Nanobody designs against a gamma-glutamylcyclotransferase

The target is a gamma-glutamylcyclotransferase from Alphaproteobacteria: MTSDVDPERVILLFSYGTLQDPAVQLACFGRLLTGEPDTVAGYRRGTITIVEAGAPDPATYPILDASDDANDRVAGVVLTLDQAGLARADDYEGPEYRRVRVRTQSGRDAWVYIRA

The starting nanobody, numbered sequentially like the target, is: QVQLQESGGGLVQPGGSLRLSCAASGDIFSFLGMGWYRQSPGKQRELVATISSFGKELHVYSVKGRFTISRENAKNAWYLQMNSLKPEDTGVYYCHAFRSPFRRSWGQGTQVTVSS

Here is the predicted structure of the unmutated complex.
Amino acid sequence: MTSDVDPERVILLFSYGTLQDPAVQLACFGRLLTGEPDTVAGYRRGTITIVEAGAPDPATYPILDASDDANDRVAGVVLTLDQAGLARADDYEGPEYRRVRVRTQSGRDAWVYIRA
Amino acid sequence: QVQLQESGGGLVQPGGSLRLSCAASGDIFSFLGMGWYRQSPGKQRELVATISSFGKELHVYSVKGRFTISRENAKNAWYLQMNSLKPEDTGVYYCHAFRSPFRRSWGQGTQVTVSS
């Protein structure tokens, strides 16, 4: 029996935020992932500030918006996932994000989470 | 957001043991991951151990084999069993849990002091 995952189906996810954190990767993917550095053009990096329960200070999180300037660039890492991993990333990111396709500057076709 | 409260800290001799508890004010079934961080004076908060909602654990290298994270869903709680304690384990221990980038909670911290 070959693997549970079709070996022809490679899913790439460009992460600029907390999907790079080890605790998040363990919770979503059951393992740590080594990302490959990359950039995405046509988006700009914003922030969202929230007050976390129990925290003394507000926390700031990155979020992307599409940019009218095709030369705007966002740095991040590309994670390699299977279909189950992508579904778990969707569940983690939640309704504040939506997932879109991009071509990274290194030529990778990847998913990215942006402002919903 | 769910409120978290640590307990079980204190003063202990090198080689001793402590068990930290984190109690959640709400249902922890909704969290994807939960864990423990620690902070020594003048240093950044660092991950100690994390456990996913399906029981996968990660311990950082410096505590592997000495500390054990566990969870008890029926009590809305998780624990850090700390054995073979060393002076370098001294710090404020915080419990943490998350569901999504914007749904995260921290406890207020419990002091652990390991000294002769």

Every structure and binding outcome described here is a computational prediction, not a measurement.

The first design changes the nanobody's serine 52 to histidine, arginine 99 to lysine, serine 100 to lysine and phenylalanine 102 to serine. Predicted affinity is much lower, so the starting sequence remains the reference. No reliable binding pose emerges. In the reference, CDR3 residue Phe102 rests on target Ile48, Ile50, Tyr61, Glu96 and Tyr97, a largely hydrophobic surface that serine probably cannot cover. Arg99's salt bridge to target Asp91 is also at risk.

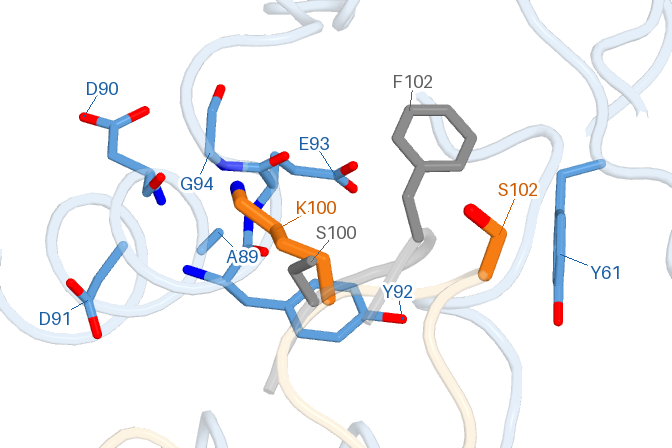
Phenylalanine 102 to serine and serine 100 to lysine on the reference pose near target Tyr61 and Tyr92, with old side chains gray, new ones orange and target residues blue. The close-ups each come from a single predicted structure, whose polar contacts are dashed; the text follows the consensus of the predictions, so the two can differ.

Replacing phenylalanine 54 with isoleucine, phenylalanine 98 with threonine, proline 101 with lysine and arginine 103 with lysine is expected to reduce affinity. In CDR3, Phe98 covers target Ala23, Val24, Ala27 and Tyr92, whereas threonine reaches only Tyr92. Position 54 leaves target Arg88, and the salt bridges to target Asp91 and Glu96 disappear. Lys101 gains one to target Glu93, but apparently does not make up for the losses.

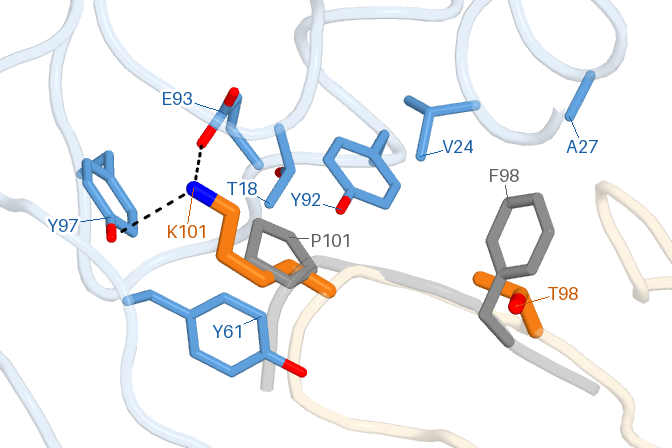
Proline 101 to lysine and phenylalanine 98 to threonine, with target Val24, Ala27, Tyr92 and Glu93.

Changing lysine 56 to arginine, serine 100 to glutamate and serine 105 to asparagine is predicted to impair binding severely. The model cannot place this nanobody with confidence. Lys56 in CDR2 normally lies against target Leu26 and Gly30, while both serines only graze the target, so the old contacts offer no clear explanation.

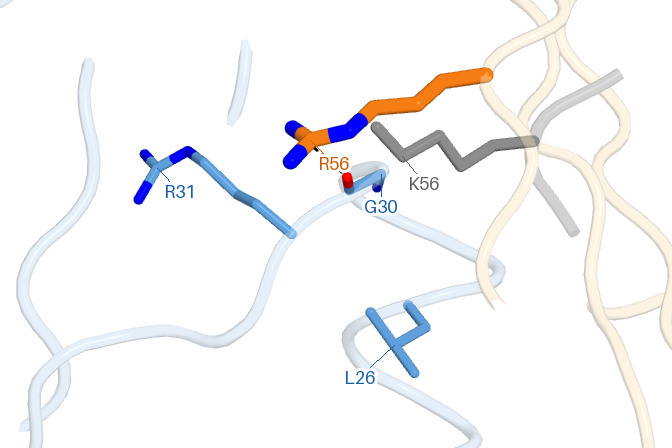
Lysine 56 to arginine beside target Leu26, Gly30 and Arg31.

With leucine 32 changed to glutamine, phenylalanine 98 to leucine and proline 101 to leucine, predicted affinity is far lower. All three original residues, from CDR1 and CDR3, touch target Tyr92. Adding polarity and removing an aromatic ring around that tyrosine may be why no dependable complex forms.

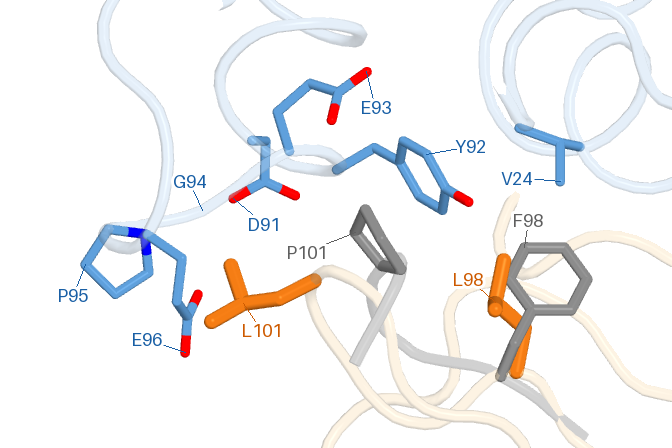
Proline 101 to leucine and phenylalanine 98 to leucine on the reference pose, near target Val24, Tyr92 and Glu93.

Next come leucine 32 to valine, threonine 50 to methionine and proline 101 to tryptophan, which are expected to reduce affinity sharply. The pose is uncertain. Thr50 in CDR2 sits against Ala23 on a target helix, and Pro101 against target Tyr92, Glu93 and Tyr97. Either larger replacement could crowd its site, while valine may fall short of Tyr92.

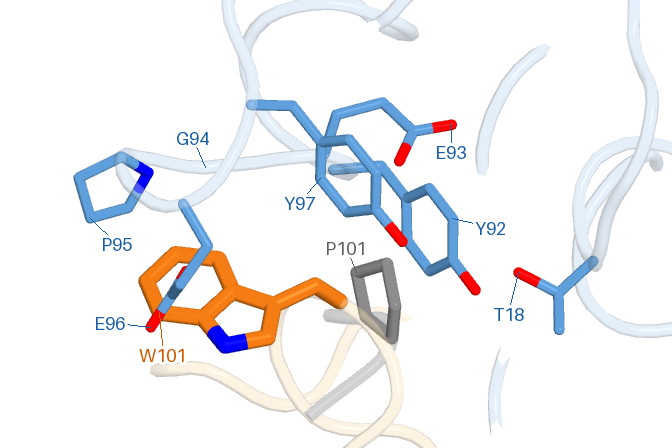
Proline 101 to tryptophan on the reference pose, among target Tyr92, Glu93 and Tyr97.

Changing serine 52 to asparagine, serine 100 to glycine and proline 101 to phenylalanine is predicted to improve binding, and this design becomes the reference. Phe101 keeps proline's partners and extends to target Ile48 and Tyr61, a good setting for an aromatic ring. It also forms a backbone hydrogen bond with target Tyr92, which proline, lacking an amide hydrogen, could not donate. In CDR2, Asn52 trades contact with target Ala27 for packing and a hydrogen bond at Leu26. Nanobody Lys56 gains a hydrogen bond to the target's Gly30 backbone, and Arg104 a salt bridge to target Glu52, while Arg99 loses its bridge. The credit cannot be divided among the replacements.

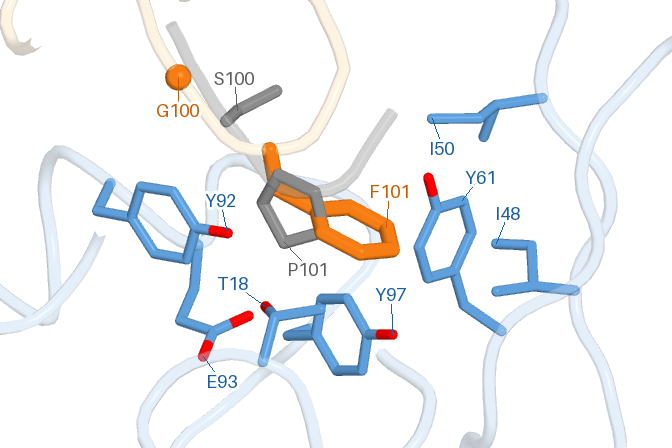
Proline 101 to phenylalanine and serine 100 to glycine, with target Ile48, Tyr61, Tyr92 and Tyr97.

Predicted affinity for asparagine 52 to methionine, phenylalanine 102 to glutamate and arginine 104 to phenylalanine is much lower. No trustworthy pose is found. Methionine cannot reproduce Asn52's hydrogen bond, and phenylalanine cannot make Arg104's polar links to target Glu52 and Tyr92. Glu102 would also bring a negative charge close to target Glu96.

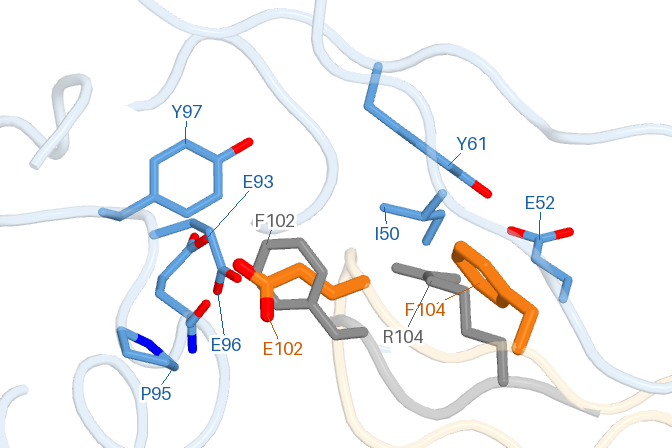
Arginine 104 to phenylalanine and phenylalanine 102 to glutamate on the reference pose, near target Glu52, Tyr61 and Glu96.

Another design takes leucine 32 to arginine, glycine 33 to isoleucine, phenylalanine 98 to leucine and phenylalanine 101 to tyrosine. It is predicted to impair binding greatly, and its placement is unresolved. Gly33 just brushes target Ala27, so added bulk in CDR1 may hold the nanobody away from that helix. The tyrosine's effect cannot be separated from the rest.

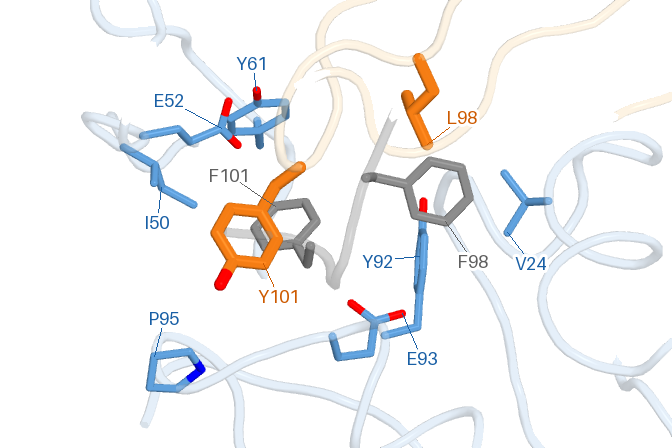
Phenylalanine 101 to tyrosine and phenylalanine 98 to leucine, with target Val24, Tyr61 and Tyr92.

Three CDR3 replacements, phenylalanine 98 to tyrosine, phenylalanine 102 to methionine and arginine 104 to leucine, are expected to reduce affinity substantially. There is no convincing complex to inspect. Tyr98 would add a hydroxyl near the nonpolar target residues Val24 and Ala27, and Leu104 gives up arginine's charge and side-chain hydrogen bonding.

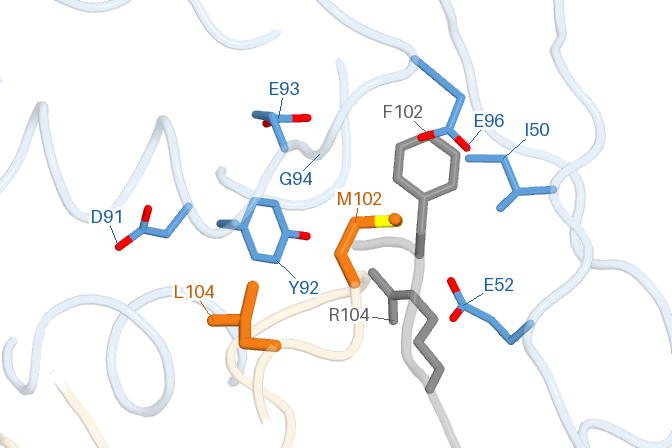
Phenylalanine 102 to methionine and arginine 104 to leucine, with target Ile50, Glu52 and Glu96.

When threonine 50 goes to methionine, leucine 58 to glutamate, phenylalanine 102 to proline and arginine 104 to threonine, predicted affinity is far lower. The docking is unreliable. Leu58 in CDR2 ordinarily meets target Pro22 and Leu32, poor partners for a charge. Proline may distort CDR3, and threonine is probably too short to take over Arg104's contacts.

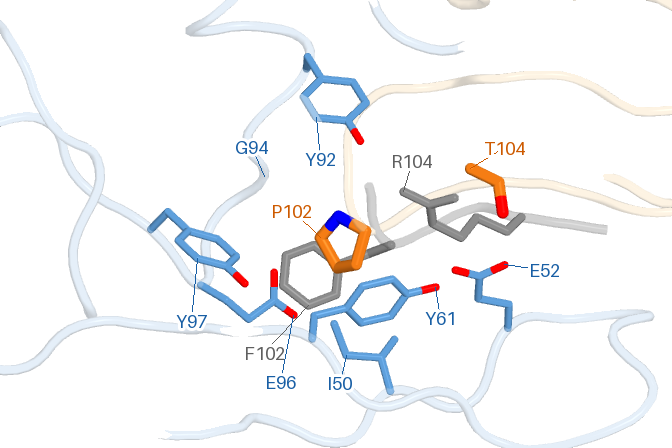
Phenylalanine 102 to proline and arginine 104 to threonine, with target Ile50, Glu52, Tyr92 and Tyr97.

The combination of leucine 32 to isoleucine, arginine 99 to lysine and phenylalanine 102 to leucine is expected to enhance affinity, and all three carry into the new reference. Ile32 contacts target Ala27 where leucine contacted Tyr92. Leu102 settles on target Pro95 and Glu96, leaving Ile48, Ile50 and Tyr97 to the nanobody's Phe101. A smaller hydrophobic neighbor may suit that ring better. Position 99 has no lasting contact before or after.

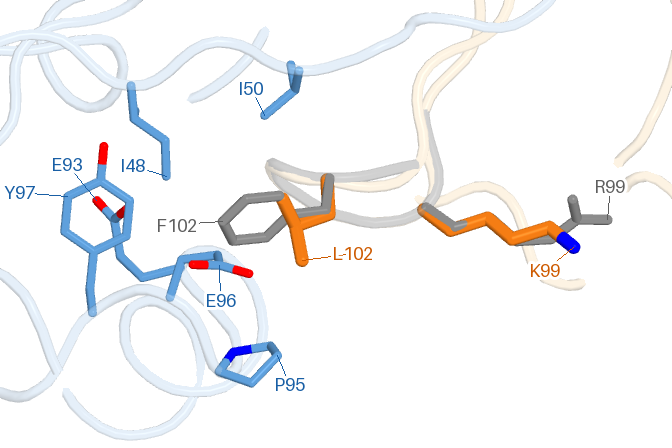
Phenylalanine 102 to leucine and arginine 99 to lysine, with target Ile50, Pro95 and Glu96.

Changing leucine 58 to serine, glycine 100 to aspartate, arginine 104 to glutamate and serine 105 to threonine gives much lower predicted affinity. No pose is well supported. The two new acids would approach a surface that already carries target Glu52, Asp91 and Glu93, so repulsion is plausible. Serine also removes most of the side chain that Leu58 uses for packing.

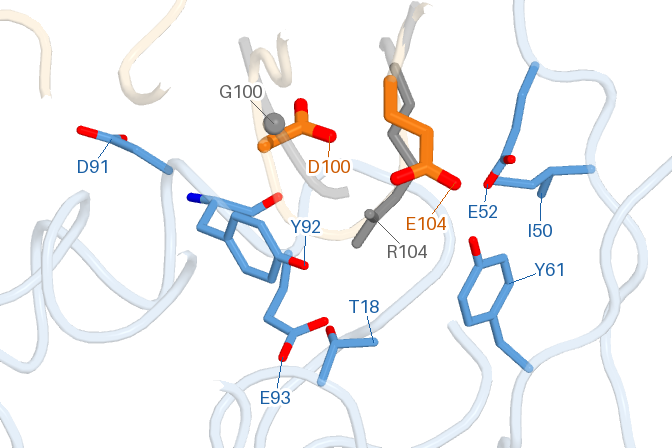
Arginine 104 to glutamate and glycine 100 to aspartate on the reference pose, near target Glu52, Asp91 and Glu93.

Replacing lysine 56 with phenylalanine, glutamate 57 with aspartate and phenylalanine 98 with valine is predicted to impair binding markedly. Val98 loses target Val24 and Ala27 and hardly reaches Tyr92. Phe56 lacks lysine's hydrogen bond to target Gly30 and only skims Leu26, as position 57 does throughout. Nanobody Phe101, Leu102 and Arg104 also shed contacts, suggesting that the loosening spreads along CDR3.

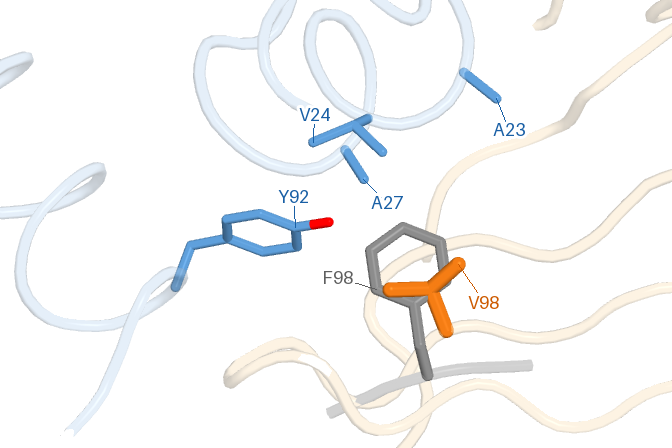
Phenylalanine 98 to valine, facing target Ala23, Val24, Ala27 and Tyr92.

With methionine 34 changed to alanine, lysine 56 to leucine and phenylalanine 101 to alanine, predicted affinity is about the same, and the reference stays. Ala101 keeps the backbone hydrogen bond to target Tyr92, while nanobody Leu102 moves onto target Ile48, Tyr61 and Tyr97, which may compensate for the missing ring. Leu56 packs against target Leu26 and Gly30 without lysine's hydrogen bond. Position 34 stays out of the interface.

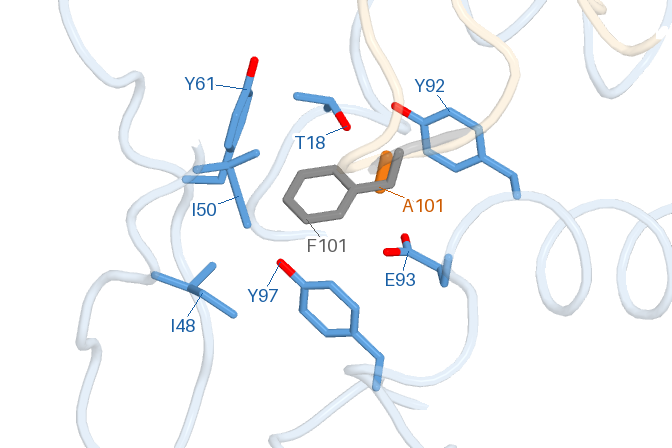
Phenylalanine 101 to alanine, with target Ile48, Tyr61, Tyr92 and Tyr97.

A design with isoleucine 32 to threonine, glycine 33 to lysine, phenylalanine 98 to leucine and phenylalanine 101 to glutamate is expected to reduce affinity drastically. It has no credible pose. The first three replacements all alter the nonpolar fit around target Ala27, and Glu101 would put an acid among hydrophobic residues and beside target Glu93.

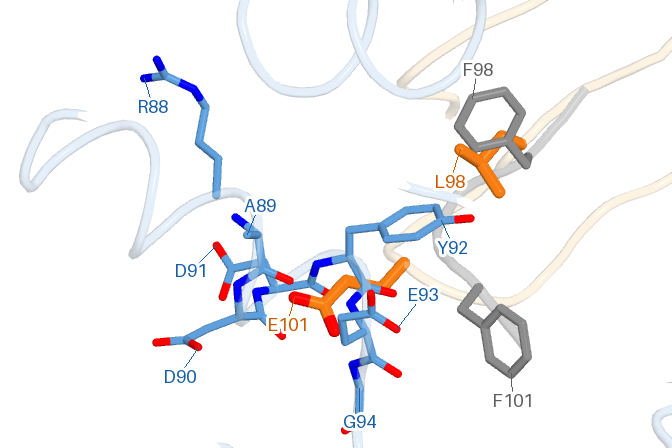
Phenylalanine 101 to glutamate and phenylalanine 98 to leucine on the reference pose, near target Asp91, Tyr92 and Glu93.

For glutamate 57 to leucine, leucine 102 to valine and arginine 104 to leucine, predicted affinity is far lower. The binding mode is undetermined. Glu57 is peripheral, so likelier causes are shorter reach toward target Pro95 and the loss of Arg104's side-chain bonds to target Glu52 and Tyr92.

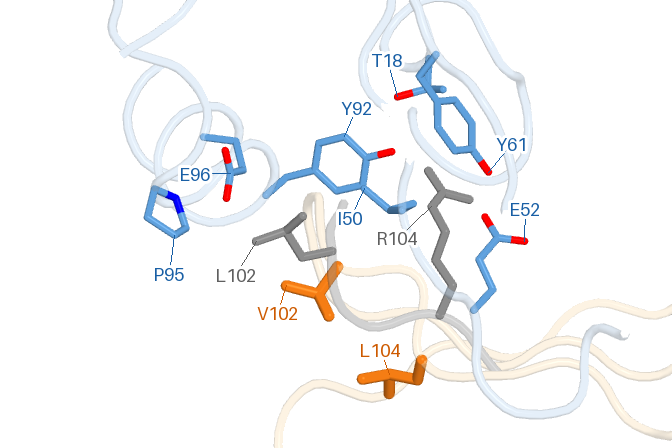
Arginine 104 to leucine and leucine 102 to valine on the reference pose, near target Glu52, Tyr92 and Pro95.

Taking glycine 33 to threonine, glycine 100 to histidine, phenylalanine 101 to valine and leucine 102 to lysine is predicted to impair binding heavily. The complex cannot be modelled reliably. Both glycines lie close to the target and may have little spare room. With Phe101 shortened, a charged residue at 102 is also unlikely to fill in as leucine did.

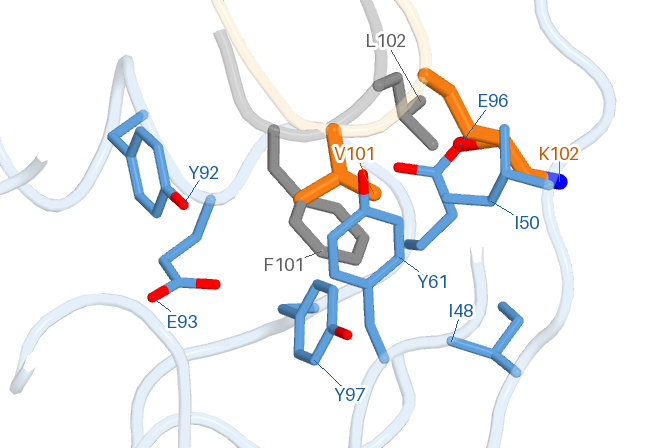
Phenylalanine 101 to valine and leucine 102 to lysine, with target Ile48, Ile50, Tyr61 and Tyr97.

After changing phenylalanine 29 to serine, glycine 55 to aspartate, glutamate 57 to threonine and arginine 103 to glycine, predicted affinity is higher, making this the reference. Position 57 still just grazes target Leu26, and the others make no persistent contact before or after. Nanobody Arg104 even loses its salt bridge to target Glu52. The contacts do not explain the gain, though altered loop conformations might.

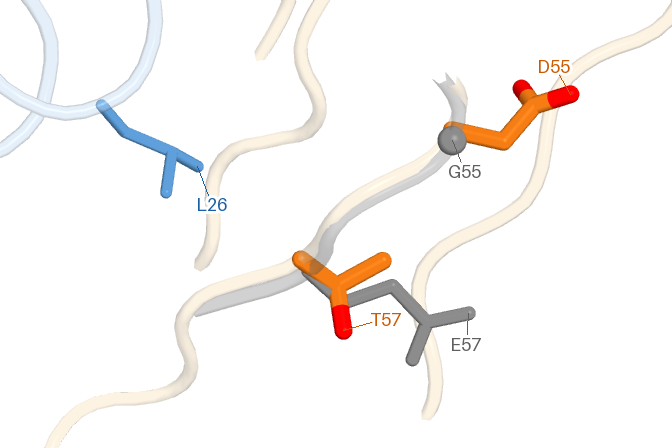
Glutamate 57 to threonine and glycine 55 to aspartate near target Leu26.

Changing asparagine 52 to glutamine, glycine 100 to alanine and phenylalanine 101 to alanine is expected to reduce affinity greatly. No pose stands out. Since Ala101 was tolerated in another background, suspicion falls on the other replacements or the combination. Glutamine may overshoot the target's Leu26 backbone, and alanine at 100 may restrict the loop beside target Tyr92.

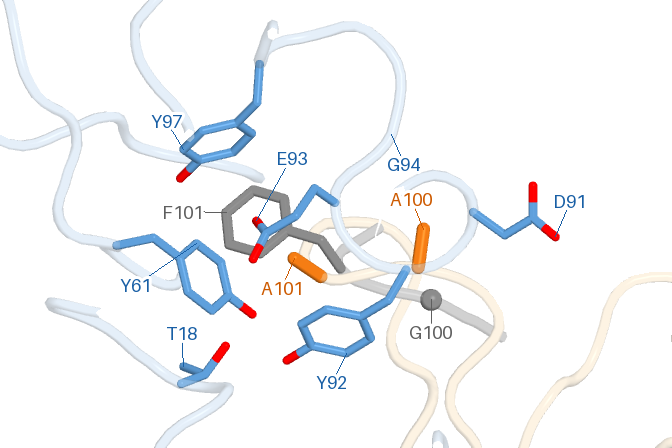
Phenylalanine 101 to alanine and glycine 100 to alanine on the reference pose, near target Tyr61, Tyr92 and Tyr97.

The best design overall is the reference carrying Ser29, Ile32, Asn52, Asp55, Thr57, Lys99, Gly100, Phe101, Leu102 and Gly103. Its predicted affinity is much higher than the starting nanobody's, and its interface is modelled with confidence: QVQLQESGGGLVQPGGSLRLSCAASGDISSFIGMGWYRQSPGKQRELVATINSFDKTLHVYSVKGRFTISRENAKNAWYLQMNSLKPEDTGVYYCHAFKGFLGRSWGQGTQVTVSS

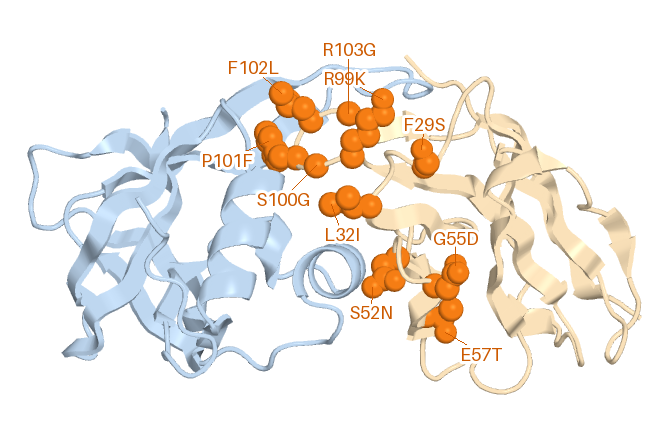
The final complex, with the target pale blue, the nanobody pale orange and side chains that differ from the start as orange spheres.

The predictions favor hydrophobic coverage of two target patches. On the helix bearing Ala23, Val24 and Ala27, they favor the nanobody's Phe98, which also reaches target Tyr92, supported by Ile32 and Thr50. On the surface formed by target Ile48, Ile50, Tyr61 and Tyr97, they favor Phe101 with Leu102 alongside, although leucine can partly stand in for the ring. Nanobody Leu58 adds packing against target Pro22 and Leu32.

Hydrogen bonds frame these patches. The nanobody's Asn52 and Lys56 reach the target backbone at Leu26 and Gly30, its backbone at 101 and its Arg104 bond to target Tyr92, and framework Trp106 engages target Glu52 and Ala53. The original salt bridges appear dispensable.

The predictions argue against replacing nanobody Phe98 or Arg104, enlarging Gly33, going beyond glycine or serine at 100, putting polar or charged residues at 102, and adding acids to CDR3. Because every design combines several replacements, these preferences remain inferences.